Mutating a minibinder against bacterial phosphopantetheine adenylyltransferase

The starting design was a 71-residue minibinder that laid its second and fourth helices, along with a loop, against a largely helical face of bacterial phosphopantetheine adenylyltransferase, an enzyme of coenzyme A biosynthesis. All complexes described here were modelled, and all outcomes were predicted from them rather than measured.

Target sequence: MKQRIAIYPTSANPPTLGHADILIRTSRYFDYVYWAAAINPEKTYSFTEAQRLLMMSEYIQHHQLKNVSVEAFTGSTVRYAQSRKACAIVKGLRSLEDFEGEFQQAVGNKGIDPNIETFCLFGKPELFAVSSTLVRELALLGEEIGNYVLPSVAEIVYQIIQESKLKPE

Starting binder sequence: MELSLEELLERLESAEKLSTEFWDAVGAIYRVYPENGDKEDAEKLLEFARKTKDKIRRNFAINVAFQILNR

Predicted starting complex, target first:
């Protein structure tokens, strides 16, 4: 096979402008990209799978990315990559701590399938503060998040976060 | 009893944006059609996208159709 396919696995909880930066650059290096929402059954997410996929779709359409699709996956990132005939897993780095974690994962993944490489892209300096955790924290506090996500994504995030405050356990 | 794509899209259009009914329709479509939809289903999604005036519904339908066609 001569097509170069990459997997860009993220939690996308929610997807941010930081994710979009890495996605756009990845889409230029590969023939096709799966922007994949990782689902860990042991983890509690602020947004459902459907909500995350729909928010991710906003970025694809906004940036007119024609070689990118979104989907969810569970289990091993390497097995998922194999199922899509991908040659690469792409990750974004914003810190030394990110690098240490990604290095360990890349070594492990290489041990499972040496034909699948991990590529790391450094985030743009102006996006270093952008994270899903920060977005969720600011939204919970009622603060502006428009510098971190698309306007349509901000609308969704605010509505879901505010609804979660109104539904007691 | 499963709803057809046509019925799910009708529910998606008539639902208040971002309501429970909206997300139920989105989820139901995502569960089936990206993996199992055919070319006719993709055409229905694109026609829905052309008719709806809501950007979020439009983008959703285009993306599902794209996934079907690139499968």
């Amino acid at each position: 096979m001569k097509q170069r396919i990459a997997i860009y696995p993220t939690s996308a909880n929610p997807p941010t402008l930081g994710h979009a930066d890495i996605l756009i650059r990845t889409s230029r290096y590969f023939d096709y990209v799966y922007w994949a929402a990782a689902i860990n059954p042991e983890k509690t997410y602020s947004f459902t799978e459907a909500q995350r996929l729909l928010m991710m779709s906003e970025y694809i359409q906004h940036h007119q990315l024609k070689n990118v699709s979104v989907e969810a996956f569970t289990g091993s990132t390497v097995r998922y990559a194999q199922s899509r005939k991908a040659c690469a897993i792409v990750k974004g780095l914003r810190s030394l701590e990110d690098f240490e974690g990604e290095f360990q994962q890349a070594v492990g993944n290489k041990g499972i399938d040496p034909n699948i490489e991990t590529f790391c892209l450094f985030g743009k300096p102006e996006l270093f503060a952008v994270s899903s955790t920060l977005v969720r924290e600011l939204a919970l506090l009622g603060e502006e998040i428009g510098n971190y996500v698309l306007p349509s994504v901000a609308e969704i995030v605010y509505q879901i976060i505010q609804e979660s405050k109104l539904k007691p356990e | 009893m499963e709803l057809s794509l046509e019925e799910l899209l009708e529910r998606l259009e008539s639902a208040e944006k971002l309501s429970t009914e909206f997300w139920d329709a989105v989820g139901a479509i995502y569960r089936v059609y990206p993996e199992n939809g055919d070319k006719e289903d993709a055409e229905k999604l694109l026609e829905f996208a052309r008719k709806t005036k809501d950007k979020i519904r439009r983008n959703f339908a285009i993306n599902v159709a794209f996934q079907i066609l690139n499968r």

The binder's Phe22, Trp23, Val26 and Tyr30 in helix 2, with Ile56 and Phe60 in helix 4, gathered around the target's Leu54. Helix 4 continued past the target's Glu58 and Gln61 to a strand carrying Ser69 and Val70. The binder's loop residues Lys17 and Leu18 met the target helix bearing Glu155.

The first mutant carried L18T, and its predicted effect was neutral. In the binder's loop, Leu18 had rested against the target's Glu155, Ile156 and Gln159, with a backbone hydrogen bond to Gln159. The smaller, more polar threonine lost that bond and touched the target's Gln159 and Glu163, while helix 2 picked up contacts elsewhere. Gains and losses may have cancelled, and the starting design remained the current lead.

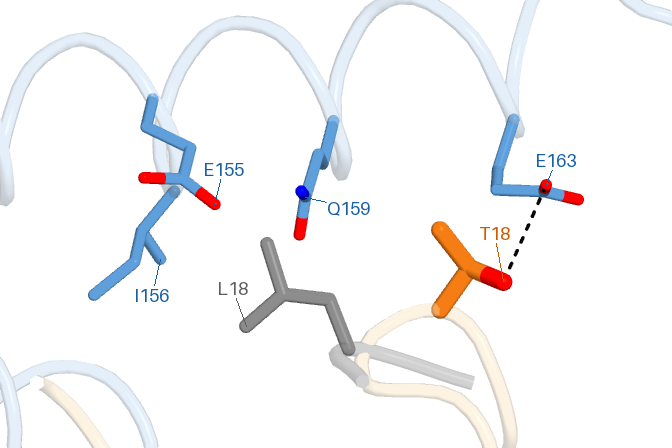
L18T, with the old side chain in gray, the new one in orange and the target's Glu155, Ile156, Gln159 and Glu163 in blue. Only one of the repeated predictions is pictured each time, with dashes for its possible hydrogen bonds; the discussion ignores those that don't recur across predictions.

Y30L, in helix 2, had a negative predicted effect. The tyrosine had lain against the target's Ala50, Leu53 and Leu54 and hydrogen-bonded to the Leu54 backbone. Leucine reached only Ala50 and Leu53. Its shorter reach and lack of a hydroxyl probably explained the loss, which a new contact between binder Asn70 and target Tyr32 did not offset.

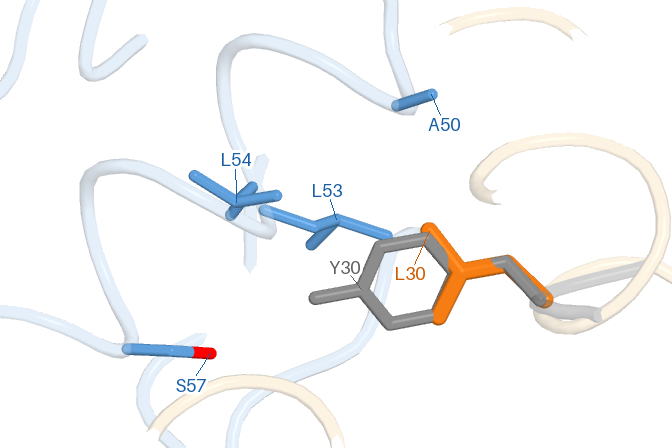
Y30L beside the target's Ala50, Leu53, Leu54 and Ser57.

For I56E, in helix 4, the predicted effect was strongly negative. Isoleucine had fitted against the target's Leu54, Ser152 and Ile156. Glutamate gave up that packing and put a negative charge near the target's Glu58 and Glu155, and the binder's Tyr30 and Phe60 also lost their packing against Leu54. Charge repulsion likely added to the cost of disturbing a hydrophobic cluster.

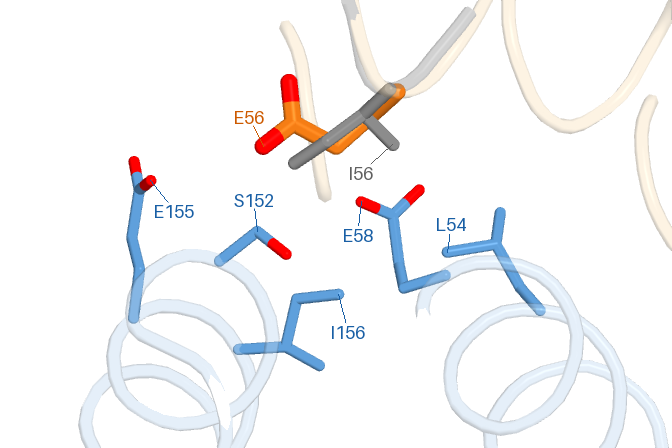
I56E among the target's Leu54, Glu58, Ser152, Glu155 and Ile156.

The mutation E35Q was neutral in its predicted effect. The binder's Glu35, in helix 2, had only grazed the target's Arg84, whereas the uncharged glutamine formed a hydrogen bond with the target's Glu71. Such a bond at the edge of an interface competes with water, which may be why it brought no clear gain.

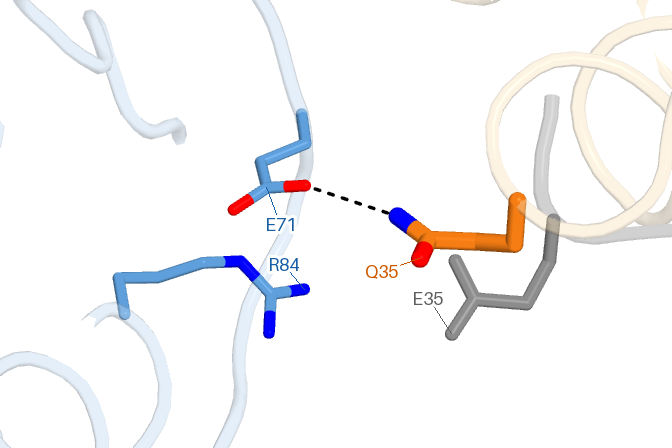
E35Q with the target's Glu71 and Arg84.

Next came F22W, in helix 2, with a neutral predicted effect. Tryptophan leaned on the target's Leu54 just as phenylalanine had, suggesting that either aromatic ring could do the job. Added packing of binder Gln67 against target Val70, and of binder Asn70 against target Tyr32, made no evident difference.

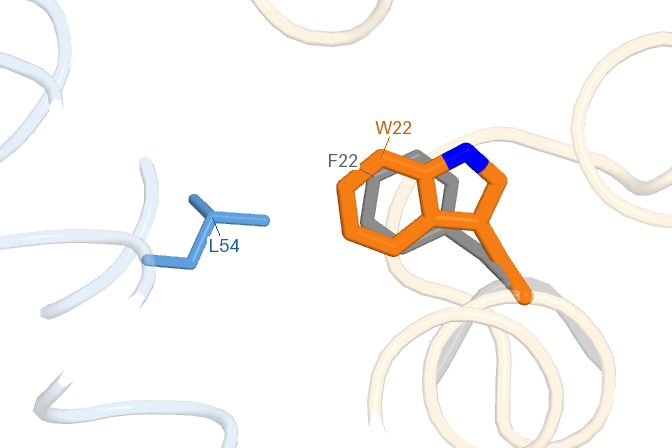
F22W next to the target's Leu54.

G27A, also in helix 2, had a positive predicted effect. Glycine and alanine each made only glancing contact with the target's Ala50, so the contacts did not explain the gain. Alanine favors a helical backbone much more than glycine does, and it may have steadied the helix that presented the binder's Phe22, Trp23 and Tyr30. This mutant became the current lead, and later mutants all carried Ala27.

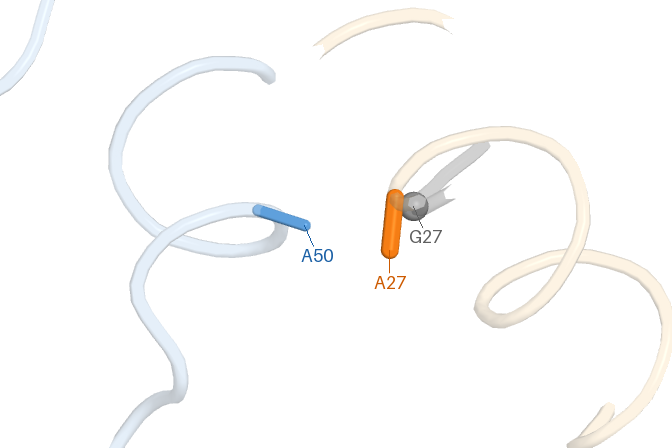
G27A near the target's Ala50.

With N70S, in helix 4, the predicted effect was neutral. In the current lead, the binder's Asn70 touched the target's Tyr32, and serine did the same. Either small polar side chain seemed adequate, and asparagine stayed.

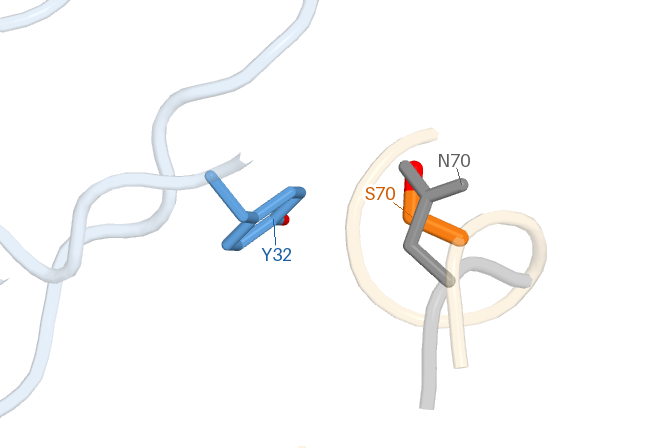
N70S alongside the target's Tyr32.

The predicted effect of E35T was neutral. In this model of the current lead, the binder's Glu35 formed a salt bridge with the target's Arg84 but also sat near the like-charged target residue Glu71. Threonine made no lasting contact. Removing an attraction and a repulsion together may have left the balance unchanged.

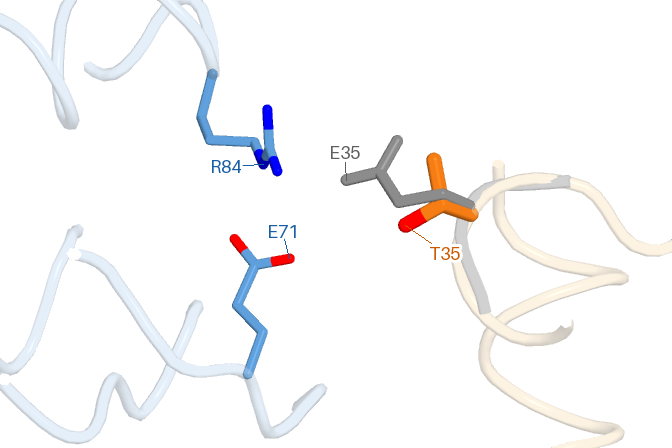
E35T with the target's Glu71 and Arg84.

For N63H, in helix 4, the predicted effect was positive. In the current lead, the asparagine had packed only against the target's Ser57. Histidine kept that contact, extended to the target's Ile60, Gln61, Ser69 and Val70, and hydrogen-bonded to the backbone of its Val68. The imidazole ring offers both a flat packing surface and polar nitrogens, and it apparently filled the space between the target's helix and strand better than the small amide. The mutant carrying G27A+N63H became the current lead.

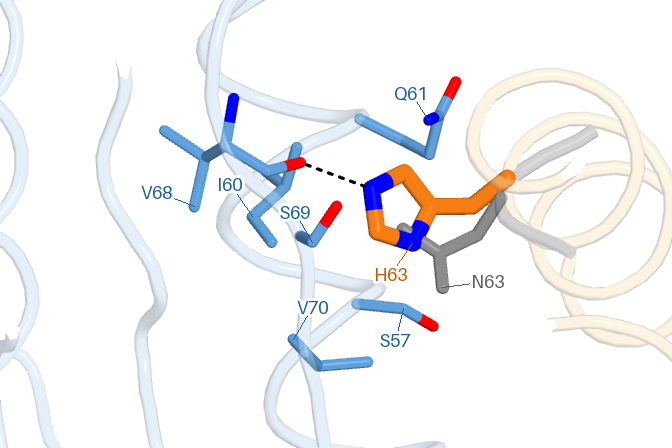
N63H among the target's Ser57, Ile60, Gln61, Val68, Ser69 and Val70.

The loop mutation K17R gave a neutral predicted effect. Arginine preserved both the positive charge and the salt bridge that lysine had made with the target's Glu155, so the chemistry changed little. Lysine was retained.

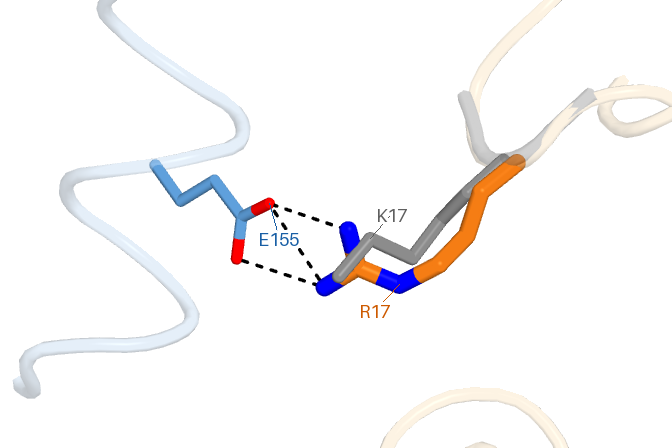
K17R beside the target's Glu155.

I56A had a large negative predicted effect. Where isoleucine had contacted the target's Leu54, Ser152 and Ile156, alanine merely brushed its Glu58. The binder's Tyr30 also lost its packing against target Ala50 and Leu54, along with its hydrogen bond to the Leu54 backbone. Because alanine is uncharged, this suggested that lost hydrophobic bulk was damaging by itself, and that repulsion was at most part of the trouble with I56E.

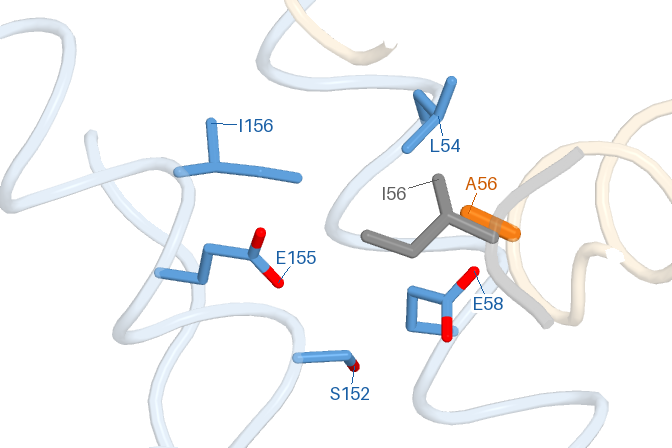
I56A among the target's Leu54, Glu58, Ser152, Glu155 and Ile156.

With F22V, the predicted effect was strongly negative. Phenylalanine had reached the target's Leu54, but the shorter valine had no consistent contact with the target. The binder's Tyr30 and His63 lost their hydrogen bonds to the backbones of target Leu54 and Val68, respectively, and His63 slipped off target Gln61. New contacts from helix 4 to the target's Ser69 and Val70 did not compensate. Since tryptophan had been tolerated, the position appeared to need a large side chain to keep the binder seated.

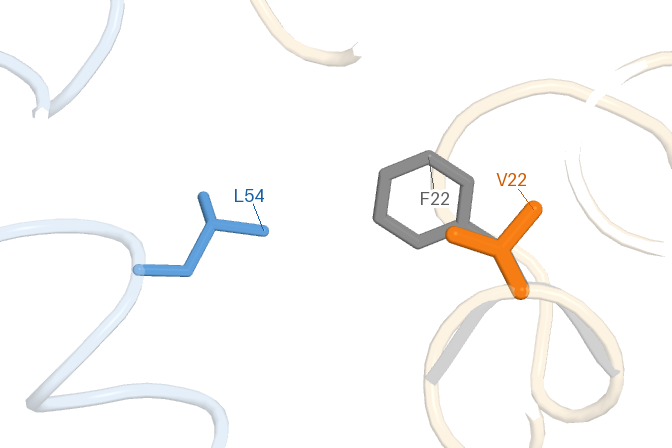
F22V with the target's Leu54.

The mutation Q67A, in helix 4, produced a large negative predicted effect. Glutamine had lain against the target's Ser69 and hydrogen-bonded to the backbone of its Val70, and alanine did neither. One helical turn away, the binder's His63 lost its hold on the target's Ile60, Gln61 and Val68, although binder Asn70 gained contact with target Tyr32. A long side chain ending in an amide can pair with a strand's free backbone groups, and Gln67 probably anchored this end of the helix in that way.

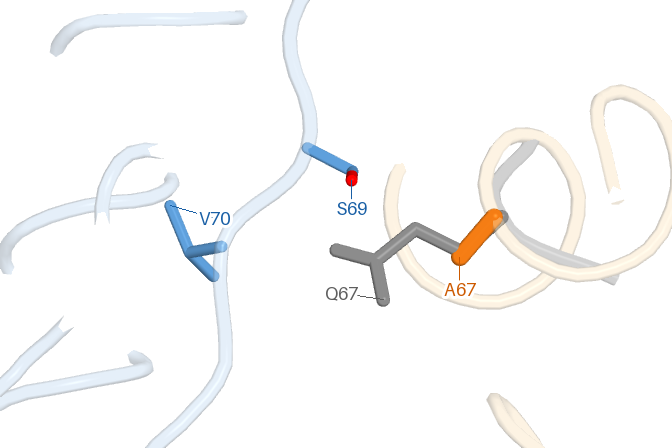
Q67A beside the target's Ser69 and Val70.

For K17N, the predicted effect was neutral. Asparagine gave up lysine's salt bridge with the target's Glu155 and only skimmed that residue and the target's Gln159. Taken with K17R, this implied that the bridge contributed little, as is common for ion pairs open to water.

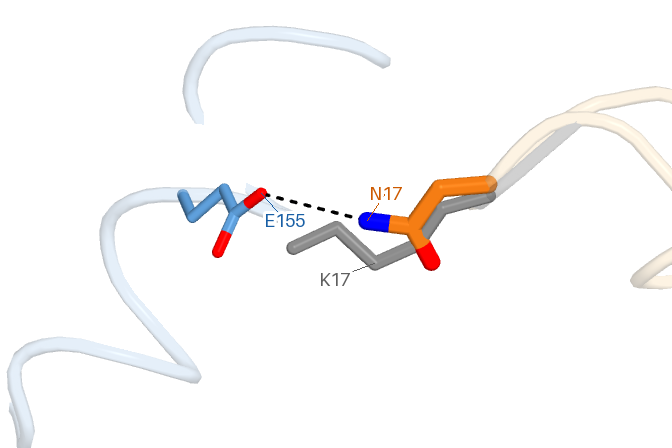
K17N near the target's Glu155.

K55F, in helix 4, had a negative predicted effect. Lysine had made only marginal contact with the target's Glu58, while phenylalanine settled against the target's Ser152, so the contacts alone did not account for the result. One possibility was that a positive charge suited this acidic neighborhood better than an aromatic ring suited a small polar serine.

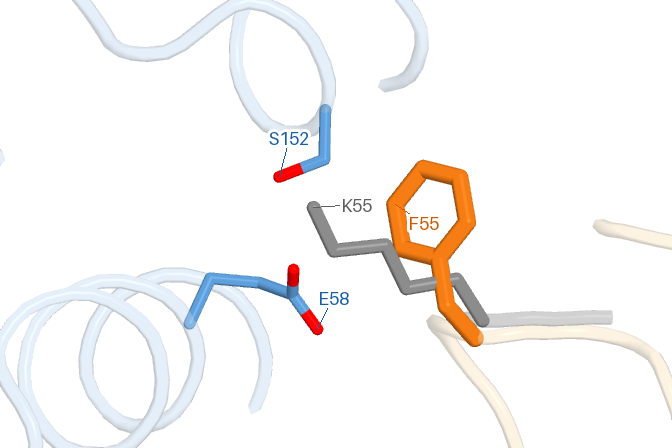
K55F with the target's Glu58 and Ser152.

The charge reversal E35K was neutral in its predicted effect. Glutamate had scarcely reached the target's Arg84 in the current lead, and lysine found no stable partner. With glutamate, glutamine, threonine and lysine all faring alike, binder position 35 appeared to lie outside the working part of the interface.

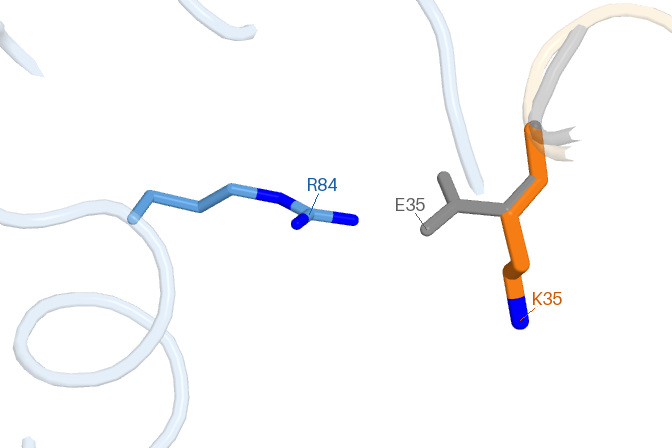
E35K with the target's Arg84.

The best design overall was G27A+N63H. Relative to the starting design, its predicted effect on binding was strongly positive, and its interface was modelled with confidence.

Final binder sequence: MELSLEELLERLESAEKLSTEFWDAVAAIYRVYPENGDKEDAEKLLEFARKTKDKIRRNFAIHVAFQILNR

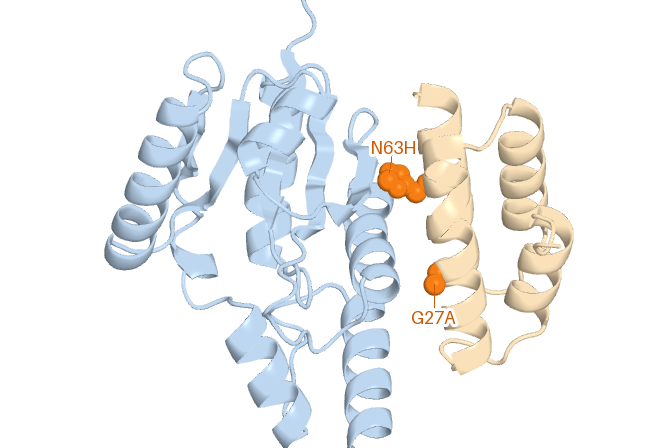
The whole final complex, with the target in pale blue, the binder in pale orange and the side chains introduced by G27A+N63H as orange spheres.

Taken together, the predictions favored a binder that enclosed the target's Leu54 in large hydrophobic side chains. On the binder, that meant an aromatic ring at position 22, a bulky aliphatic residue such as isoleucine at 56, and tyrosine at 30, where it could both pack and hydrogen-bond to the target's backbone. The binder's Trp23, Val26 and Phe60 belonged to the same cluster but were not tested. Toward the target's strand from Val68 to Val70, the predictions favored polar side chains long enough to bond to the backbone, namely histidine at binder position 63 and glutamine at 67. Alanine was preferred to glycine at 27, probably for the sake of the helix.

Binder positions 17, 18, 35 and 70 accepted the substitutions tried without clear gain or loss. The changes to avoid, according to the predictions, were shortening the side chains at 22, 30, 56 or 67, placing an acidic residue at 56 near the target's Glu58 and Glu155, and replacing the binder's Lys55 with phenylalanine.